Researcher: The target is an ABC transporter from Bacillaceae, possibly a single domain of it: MKPLHEVFHNWQEKLDQDEWYFGHFFEEITTSMTSEEAFQYIPVVIQELVKLRNGFLIGEMVDFLHAVYEVANTTEIHPVLIQEKENLEGIIRKFWDEYSQQAFSEFKKSLRWK

The starting binder is this nanobody: QVQLQESGGGLVQPGGSLRLSCAASGFTGDGYNTYWVRQAPEKGLEWVSTISAFTGNIYYADSVKGRFTVSRDNAKNTLYLQMNSLKPEDAAQYYCAKARPGFRRRPYEYRGQGTQVTVSS

Here is the predicted structure of the unmutated complex.
């Protein structure tokens, strides 16, 4: 399984050559997961998300987090999300992007997470 | 509120030229590809050109290379499509479109009402 952080290597050039680049990368990961594996993968996604300092990439990773949660097929709030909530909200505010703000809001709504 | 508005279409003879305009408003942040696409009667959308979000590179369909040129006026937030050596097969409704080239992208997510190009003698 490819390390998640590899998605960001040379991503602007990859995206320029293939507008589906993020979709291909992320779907390869989620297609192979059971619901239990997806729930256990959430900390891996959060670990990478909190390192990001680019609003566009933050939005991509929030969408990926949401997709992983869809595979997990639960509304249970993973403890790592509670632990990292203020950090997540902080990076989204600091590296503001309209899409990433909306994506995070929709993610929280899907879990009824205040 | 985001908006795209195309203009500049009209009737032209084969071999003639037109310049289309696409005025954009309400788009904030980076991360959108911008496109010219066209649709002839009873046909699907045909890709004409892409302006890449982050690199700014411009790509053209083989059917229009060397005849069509994209340019920008950043002060007016306007994109242009210069169409030269027009052919009957170029006749279509032309749209500019924007879409986020990301994981949950939707094809041509934002699109204007279009402008009609007619090529006839």
């Amino acid at each position: 399984m490819k390390p998640l952080h590899e998605v960001f290597h040379n991503w602007q050039e990859k995206l320029d050559q293939d507008e589906w680049y993020f979709g291909h990368f992320f779907e390869e990961i989620t297609t192979s997961m059971t619901s239990e594996e997806a729930f256990q993968y959430i900390p891996v996604v959060i670990q990478e998300l909190v390192k990001l300092r680019n609003g566009f990439l933050i939005g991509e990773m929030v969408d990926f987090l949401h997709a992983v949660y869809e595979v997990a097929n639960t509304t249970e709030i993973h403890p790592v999300l509670i632990q990292e909530k203020e950090n997540l909200e902080g990076i989204i505010r600091k590296f503001w992007d309209e899409y990433s703000q909306q994506a995070f809001s929709e993610f929280k709504k899907s879990l009824r997470w205040k | 509120q985001v908006q795209l508005q195309e203009s500049g279409g009209g009737l032209v003879q084969p071999g003639g030229s037109l310049r289309l305009s696409c005025a954009a408003s309400g788009f904030t942040g980076d991360g959108y590809n911008t496109y010219w696409v066209r649709q002839a009667p009873e046909k699907g959308l045909e890709w004409v050109s892409t302006i890449s979000a982050f690199t700014g590179n411009i790509y053209y369909a083989d059917s229009v290379k060397g005849r069509f040129t994209v340019s920008r006026d950043n002060a007016k937030n306007t994109l242009y499509l210069q169409m030269n050596s027009l052919k009957p097969e170029d006749a279509a409704q032309y749209y500019c479109a924007k879409a986020r080239p990301g994981f949950r992208r939707r094809p041509y997510e934002y699109r204007g009402q279009g402008t009609q190009v007619t090529v006839s003698s």

Numbering each chain sequentially, without an antibody scheme, where do they meet?

Modeller: At a mostly helical site mixing acidic and hydrophobic residues. The binder's S52, T55, N57 and Y59 hydrogen-bond to target D16, while its N33, Y35 and R105 engage target E19. Binder F54 and F103 cover separate hydrophobic patches, and binder R100 pairs with target E60. All structures and outcomes here are computational predictions judged at the interface, not measurements.

Researcher: What does N57Y do in CDR2?

Modeller: It scores far below the starting design. The asparagine hydrogen-bonds to target D16, and with tyrosine no reliable pose emerges. A rigid ring may fit poorly there, though no contacts are available to confirm that.

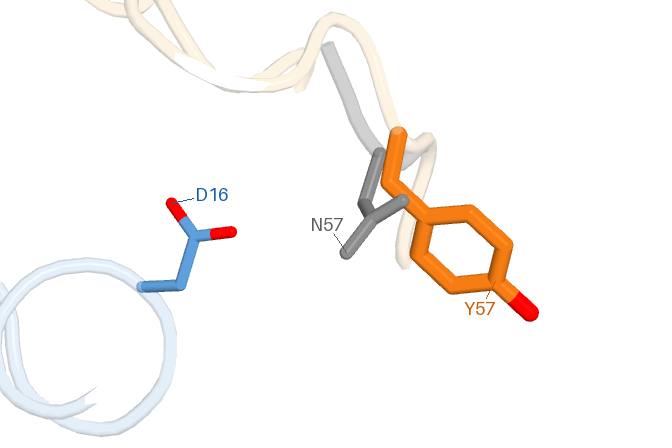
N57Y beside target D16, with the old side chain gray, the new one orange and the target blue. Here and below, any dashes link polar atoms that lie close in one sampled model; the description keeps to bonds found in a majority of the models.

Researcher: And F103I, in CDR3?

Modeller: That replacement is computed to be unfavorable. Phenylalanine lies against target F22, G23, F26, E27, D63, F64 and A67, and its backbone hydrogen-bonds to target E60. Isoleucine retains only F22, suggesting that a smaller, branched side chain cannot span this patch.

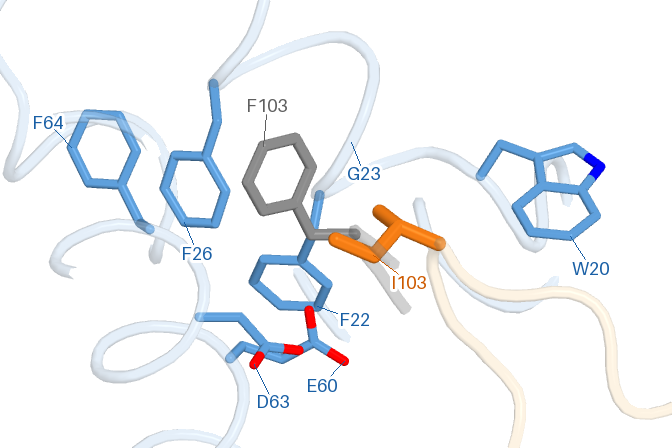
F103I among target F22, F26, D63 and F64.

Researcher: What about D30Y with R104L?

Modeller: The pair scores far below the baseline, still the starting design. Binder D30 only grazes target D97, whereas binder R104 rests on target D63 and forms a salt bridge with E70. Leucine cannot make that bridge, but the variant has no dependable pose and neither replacement can be singled out.

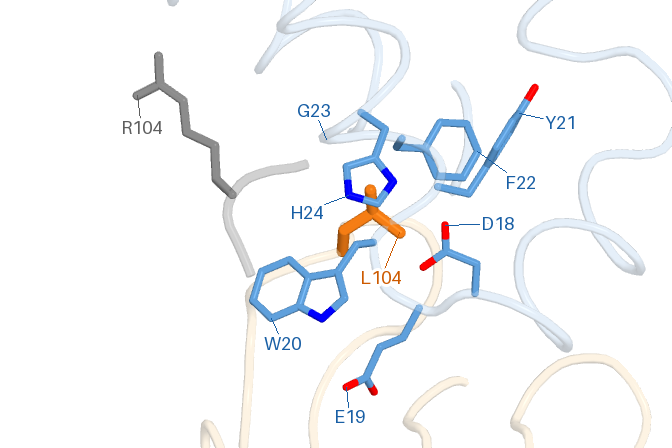
R104L laid onto the earlier pose, with target E19, W20 and F22.

Researcher: How do G31E and F54H fare together?

Modeller: They are computed to be strongly unfavorable. Binder G31 brushes target F56, and binder F54 nestles against target W11, Q12, L15 and F56. The variant cannot be placed confidently. Either a polar ring on this patch or another acid near an acidic surface could be responsible.

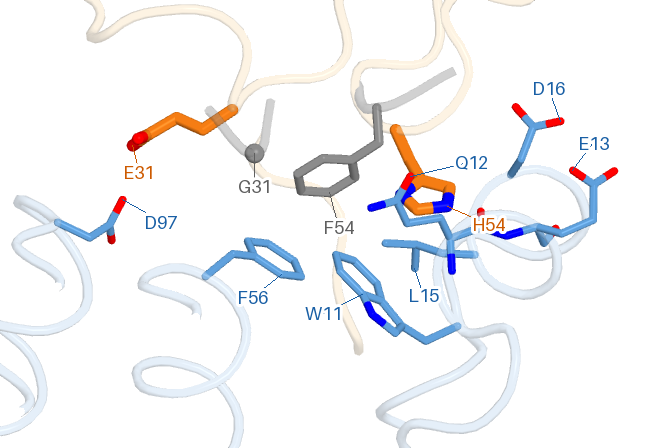
F54H and G31E laid onto the earlier pose, near target W11, L15, F56 and D97.

Researcher: And S52L with F103L?

Modeller: This variant scores far below the baseline, with no trustworthy pose. Leucine lacks both the hydroxyl that serine offers target D16 and the flat ring that meets target F26 and F64. Either loss might matter.

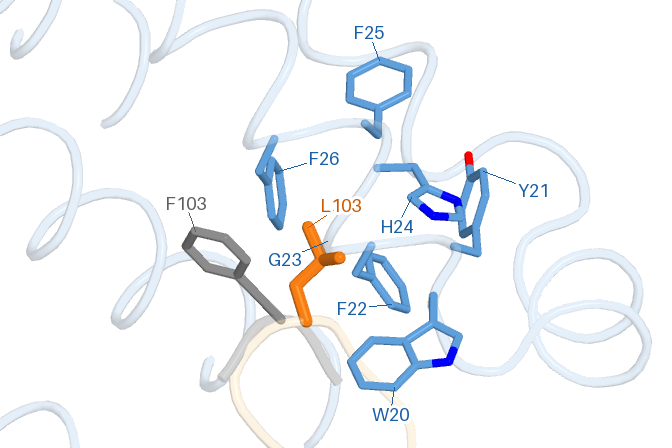
F103L laid onto the earlier pose, with target F22, G23 and F26.

Researcher: What happens with N57R?

Modeller: It scores above the starting design and becomes the baseline. The hydrogen bond to target D16 gives way to salt bridges with target E13 and D16. A long, flexible, positive side chain appears to suit these neighboring acids.

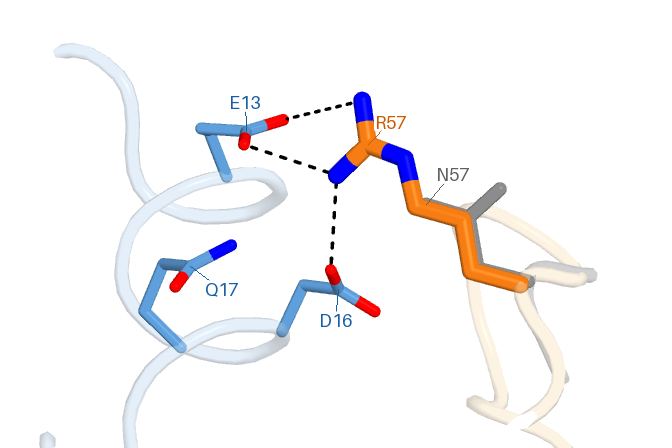
N57R with target E13, D16 and Q17.

Researcher: And F103R?

Modeller: It is computed to be unfavorable. Arginine keeps the backbone bond to target E60 and pairs with target D63, but of the old packing only target G23 remains. The added charge apparently cannot compensate for uncovering the hydrophobic patch.

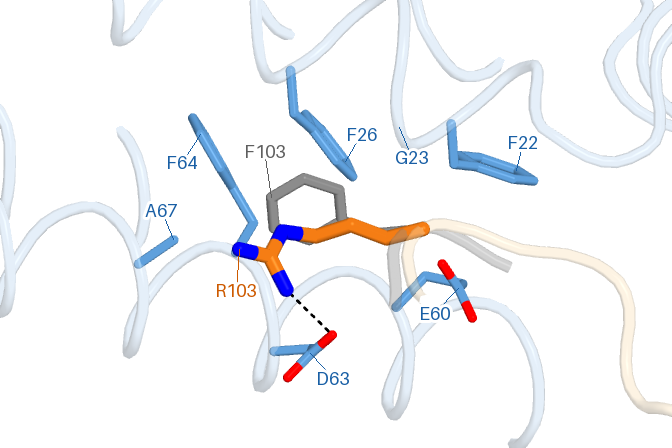
F103R with target G23, F26, E60 and D63.

Researcher: What do F54V and R100G do together?

Modeller: They score below the baseline, and the binder docks differently. Valine sits against target E27, away from the W11 patch. Glycine merely skims target F56, where arginine packs against F56 and Y99, bonds to the F56 backbone and bridges to target E60 and D97. Either replacement could drive the move.

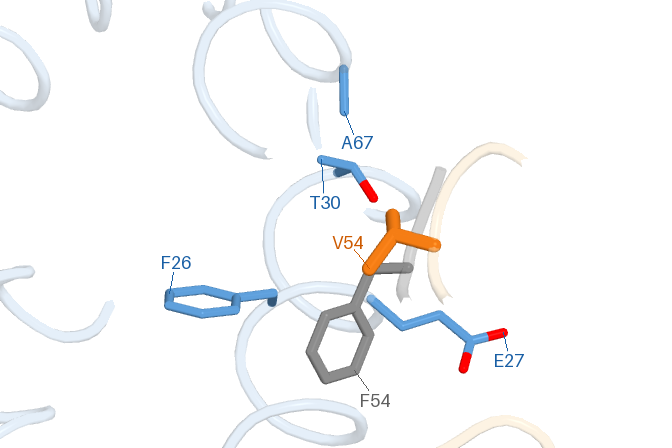
F54V with the old binder laid onto the new pose, near target F26, E27 and T30.

Researcher: What about S52R with R106P?

Modeller: The variant scores about level with the baseline and is not kept. Binder R52 bonds to the backbone of target D16 and bridges to target E19, while binder position 106 makes no lasting contact either way. Binder R100 loses its polar links to target F56 and E60, so gains and losses may cancel.

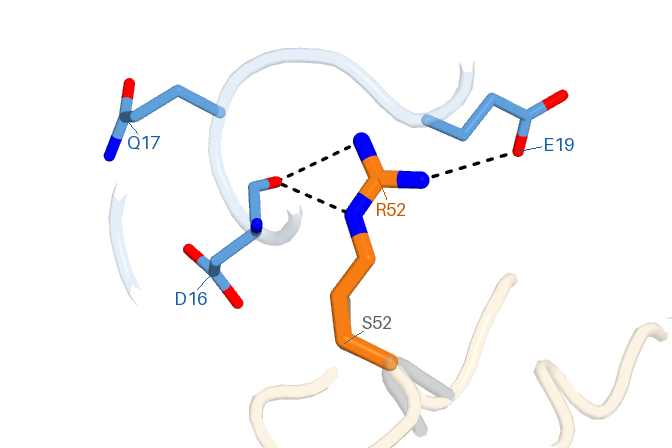
S52R with target D16, Q17 and E19.

Researcher: And T55S with R100L?

Modeller: Together they are computed to be strongly unfavorable. Serine keeps a hydroxyl but has less surface than threonine to lay against target D16, and leucine cannot reproduce arginine's bridges to target E60 and D97. With no convincing pose, the cause stays uncertain.

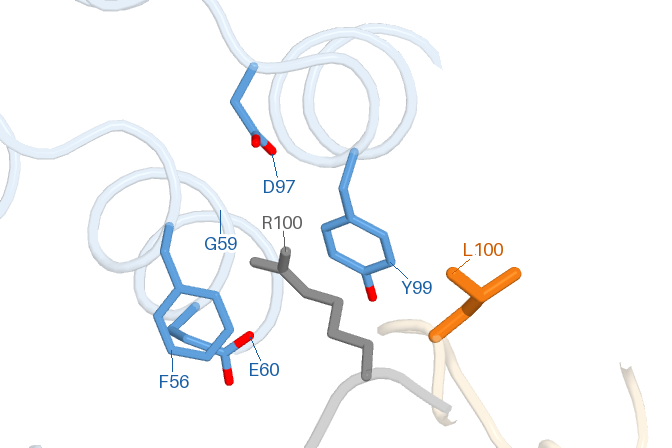
R100L laid onto the earlier pose, with target F56, E60, D97 and Y99.

Researcher: How does N33K with R105H fare?

Modeller: This pair is computed to be favorable and joins N57R in the baseline. In CDR1, asparagine hardly reaches target E19 in the preceding baseline, whereas lysine packs against it and forms a salt bridge. Histidine exchanges arginine's bridge to E19 for a hydrogen bond and stays against target W20. The replacements may be sharing E19 between them.

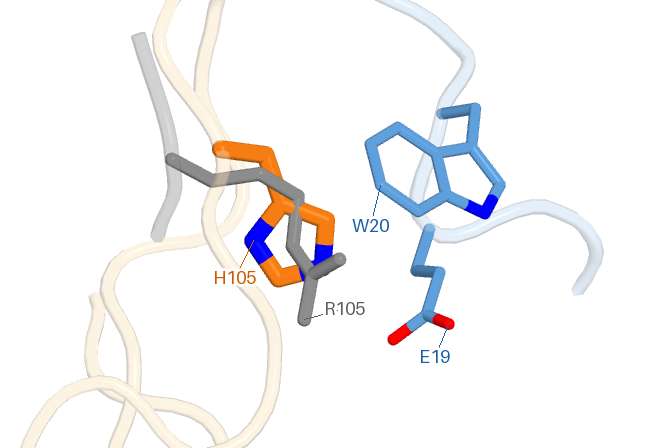
R105H with target E19 and W20.

Researcher: What does G102T do?

Modeller: It scores below the new baseline. Glycine makes only glancing contact, while threonine presses against target F56 and Y99. Binder R100 loses its bond to the F56 backbone and its bridge to target E60, so the added side chain probably crowds it.

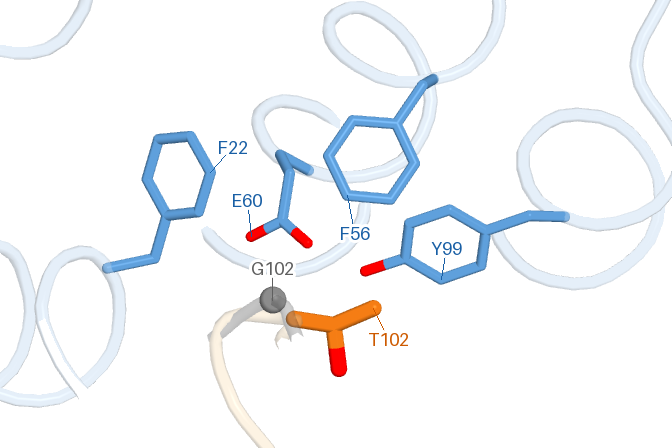
G102T with target F22, F56, E60 and Y99.

Researcher: And H105R, with K33 left in place?

Modeller: That reversal scores far below the baseline. Arginine touches target W20 but loses histidine's hold on target E19, and binder Y35 loses its E19 bond too. Histidine therefore matters alongside K33, perhaps because lysine and arginine compete for the same acid.

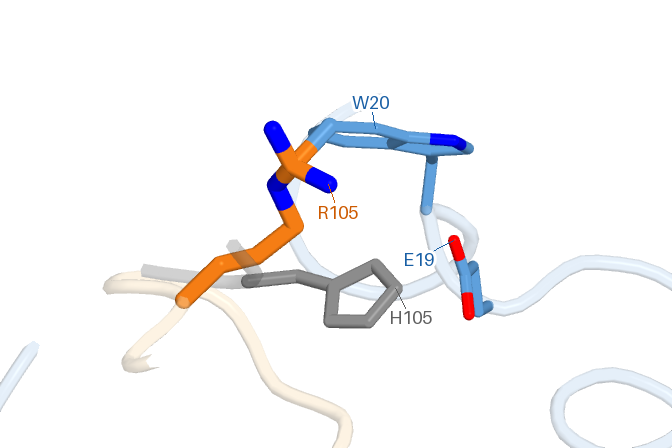
H105R with target E19 and W20.

Researcher: What about R100I alone?

Modeller: It is computed to be strongly unfavorable. Arginine's contacts with target F56, E60 and Y99 vanish, isoleucine finds no stable partner, and the binder adopts another pose. This suggests that R100 helps set the orientation, combining reach with charge.

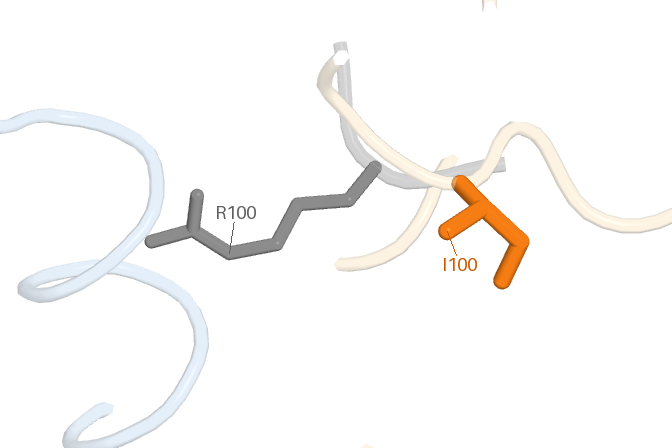
R100I with the old binder laid onto the new pose and no target residue close enough to draw.

Researcher: And F54M with H105N?

Modeller: The combination scores far below the baseline and docks differently. Methionine leaves the target's W11 patch for its F22, F26 and E60, while asparagine keeps none of histidine's contact with target E19 and W20. Their separate effects are unknown.

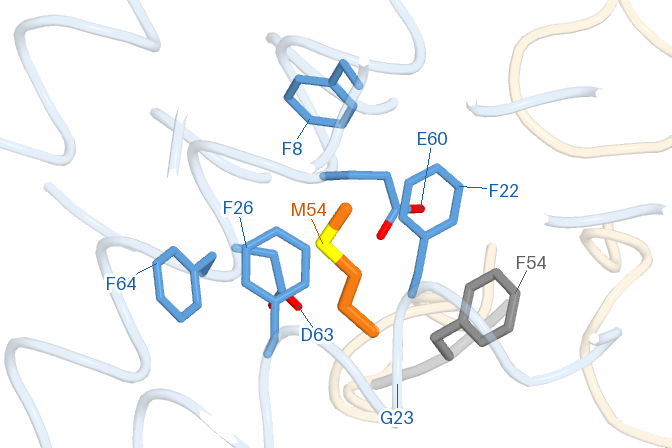
F54M with the old binder laid onto the new pose, near target F22, F26 and E60.

Researcher: What happens with P101G?

Modeller: The replacement is computed to be unfavorable. Proline rests on target L15, which glycine scarcely reaches. Glycine may also loosen the loop that carries binder R100 and F103.

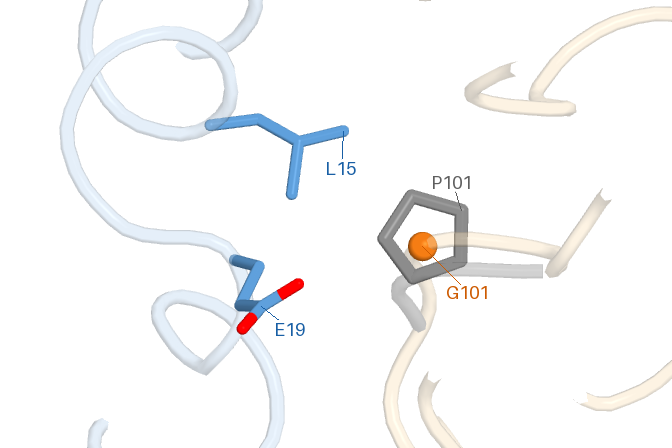
P101G with target L15 and E19.

Researcher: And F103H?

Modeller: It scores far below the baseline. The pose shifts, and histidine leaves the target's F26 and F64 patch to lie on target W20, with a backbone bond to target E19. A smaller, more polar ring seems a poor substitute for phenylalanine.

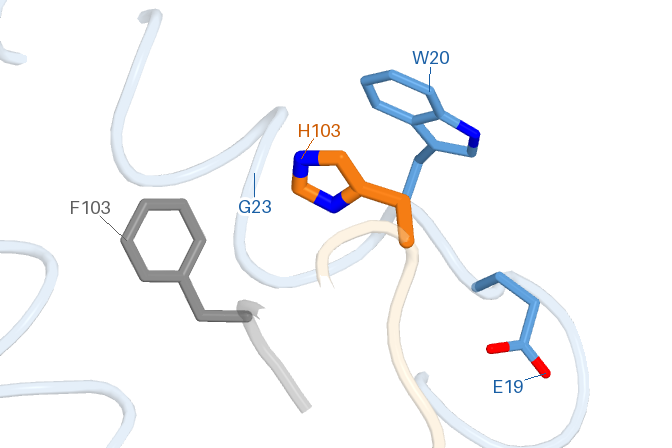
F103H with the old binder laid onto the new pose, near target E19, W20 and G23.

Researcher: What do R57S and P101Y do together?

Modeller: They are computed to be strongly unfavorable. Serine gives up the salt bridges to target E13 and D16. Tyrosine keeps target L15 and adds packing and a hydrogen bond to target E19, but binder K33 no longer packs there. The lost bridges are a plausible cause, though tyrosine may contribute.

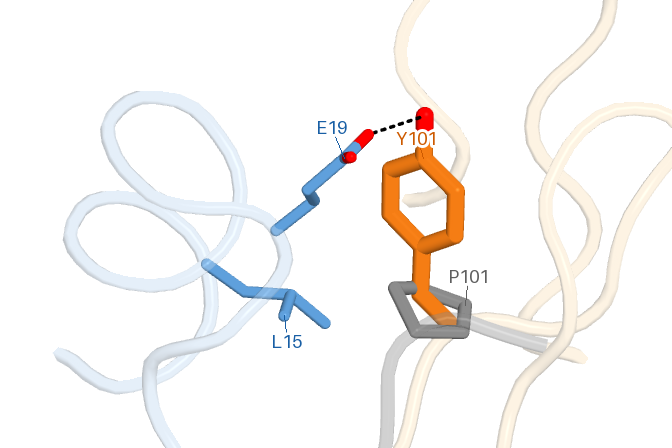
P101Y with target L15 and E19.

Researcher: Which design comes out best overall?

Modeller: The one carrying N33K, N57R and R105H: QVQLQESGGGLVQPGGSLRLSCAASGFTGDGYKTYWVRQAPEKGLEWVSTISAFTGRIYYADSVKGRFTVSRDNAKNTLYLQMNSLKPEDAAQYYCAKARPGFRHRPYEYRGQGTQVTVSS

It scores far above the start, and its predicted interface is moderately confident.

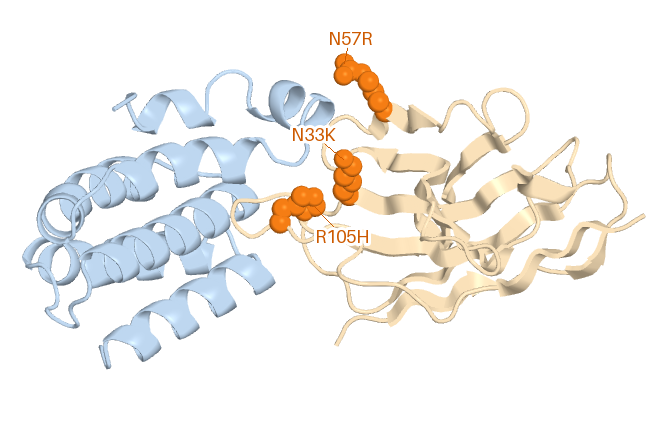
The final complex, with the target pale blue, the binder pale orange and the changed side chains as orange spheres.

Researcher: So what does this target want from a binder?

Modeller: The predictions favor hydrophobic anchors surrounded by well-placed positive and hydrogen-bonding groups. Binder F103 covers the target's F26 and F64 patch, where isoleucine, arginine and histidine all score lower. Binder F54 covers target W11 and L15, although its replacements all come paired with others. Binder R100 links target F56 and E60, best followed by proline at 101 and glycine at 102.

For target E13 and D16, they favor arginine at binder position 57, with binder S52, T55 and Y59 bonding to D16. Around target E19, they favor binder K33 together with H105, beside Y35. They disfavor shrinking the anchors, removing the arginine at 100, placing tyrosine at 57, or combining K33 with R105. Positive charge appears to help only where it reaches an acid without displacing packing or another partner.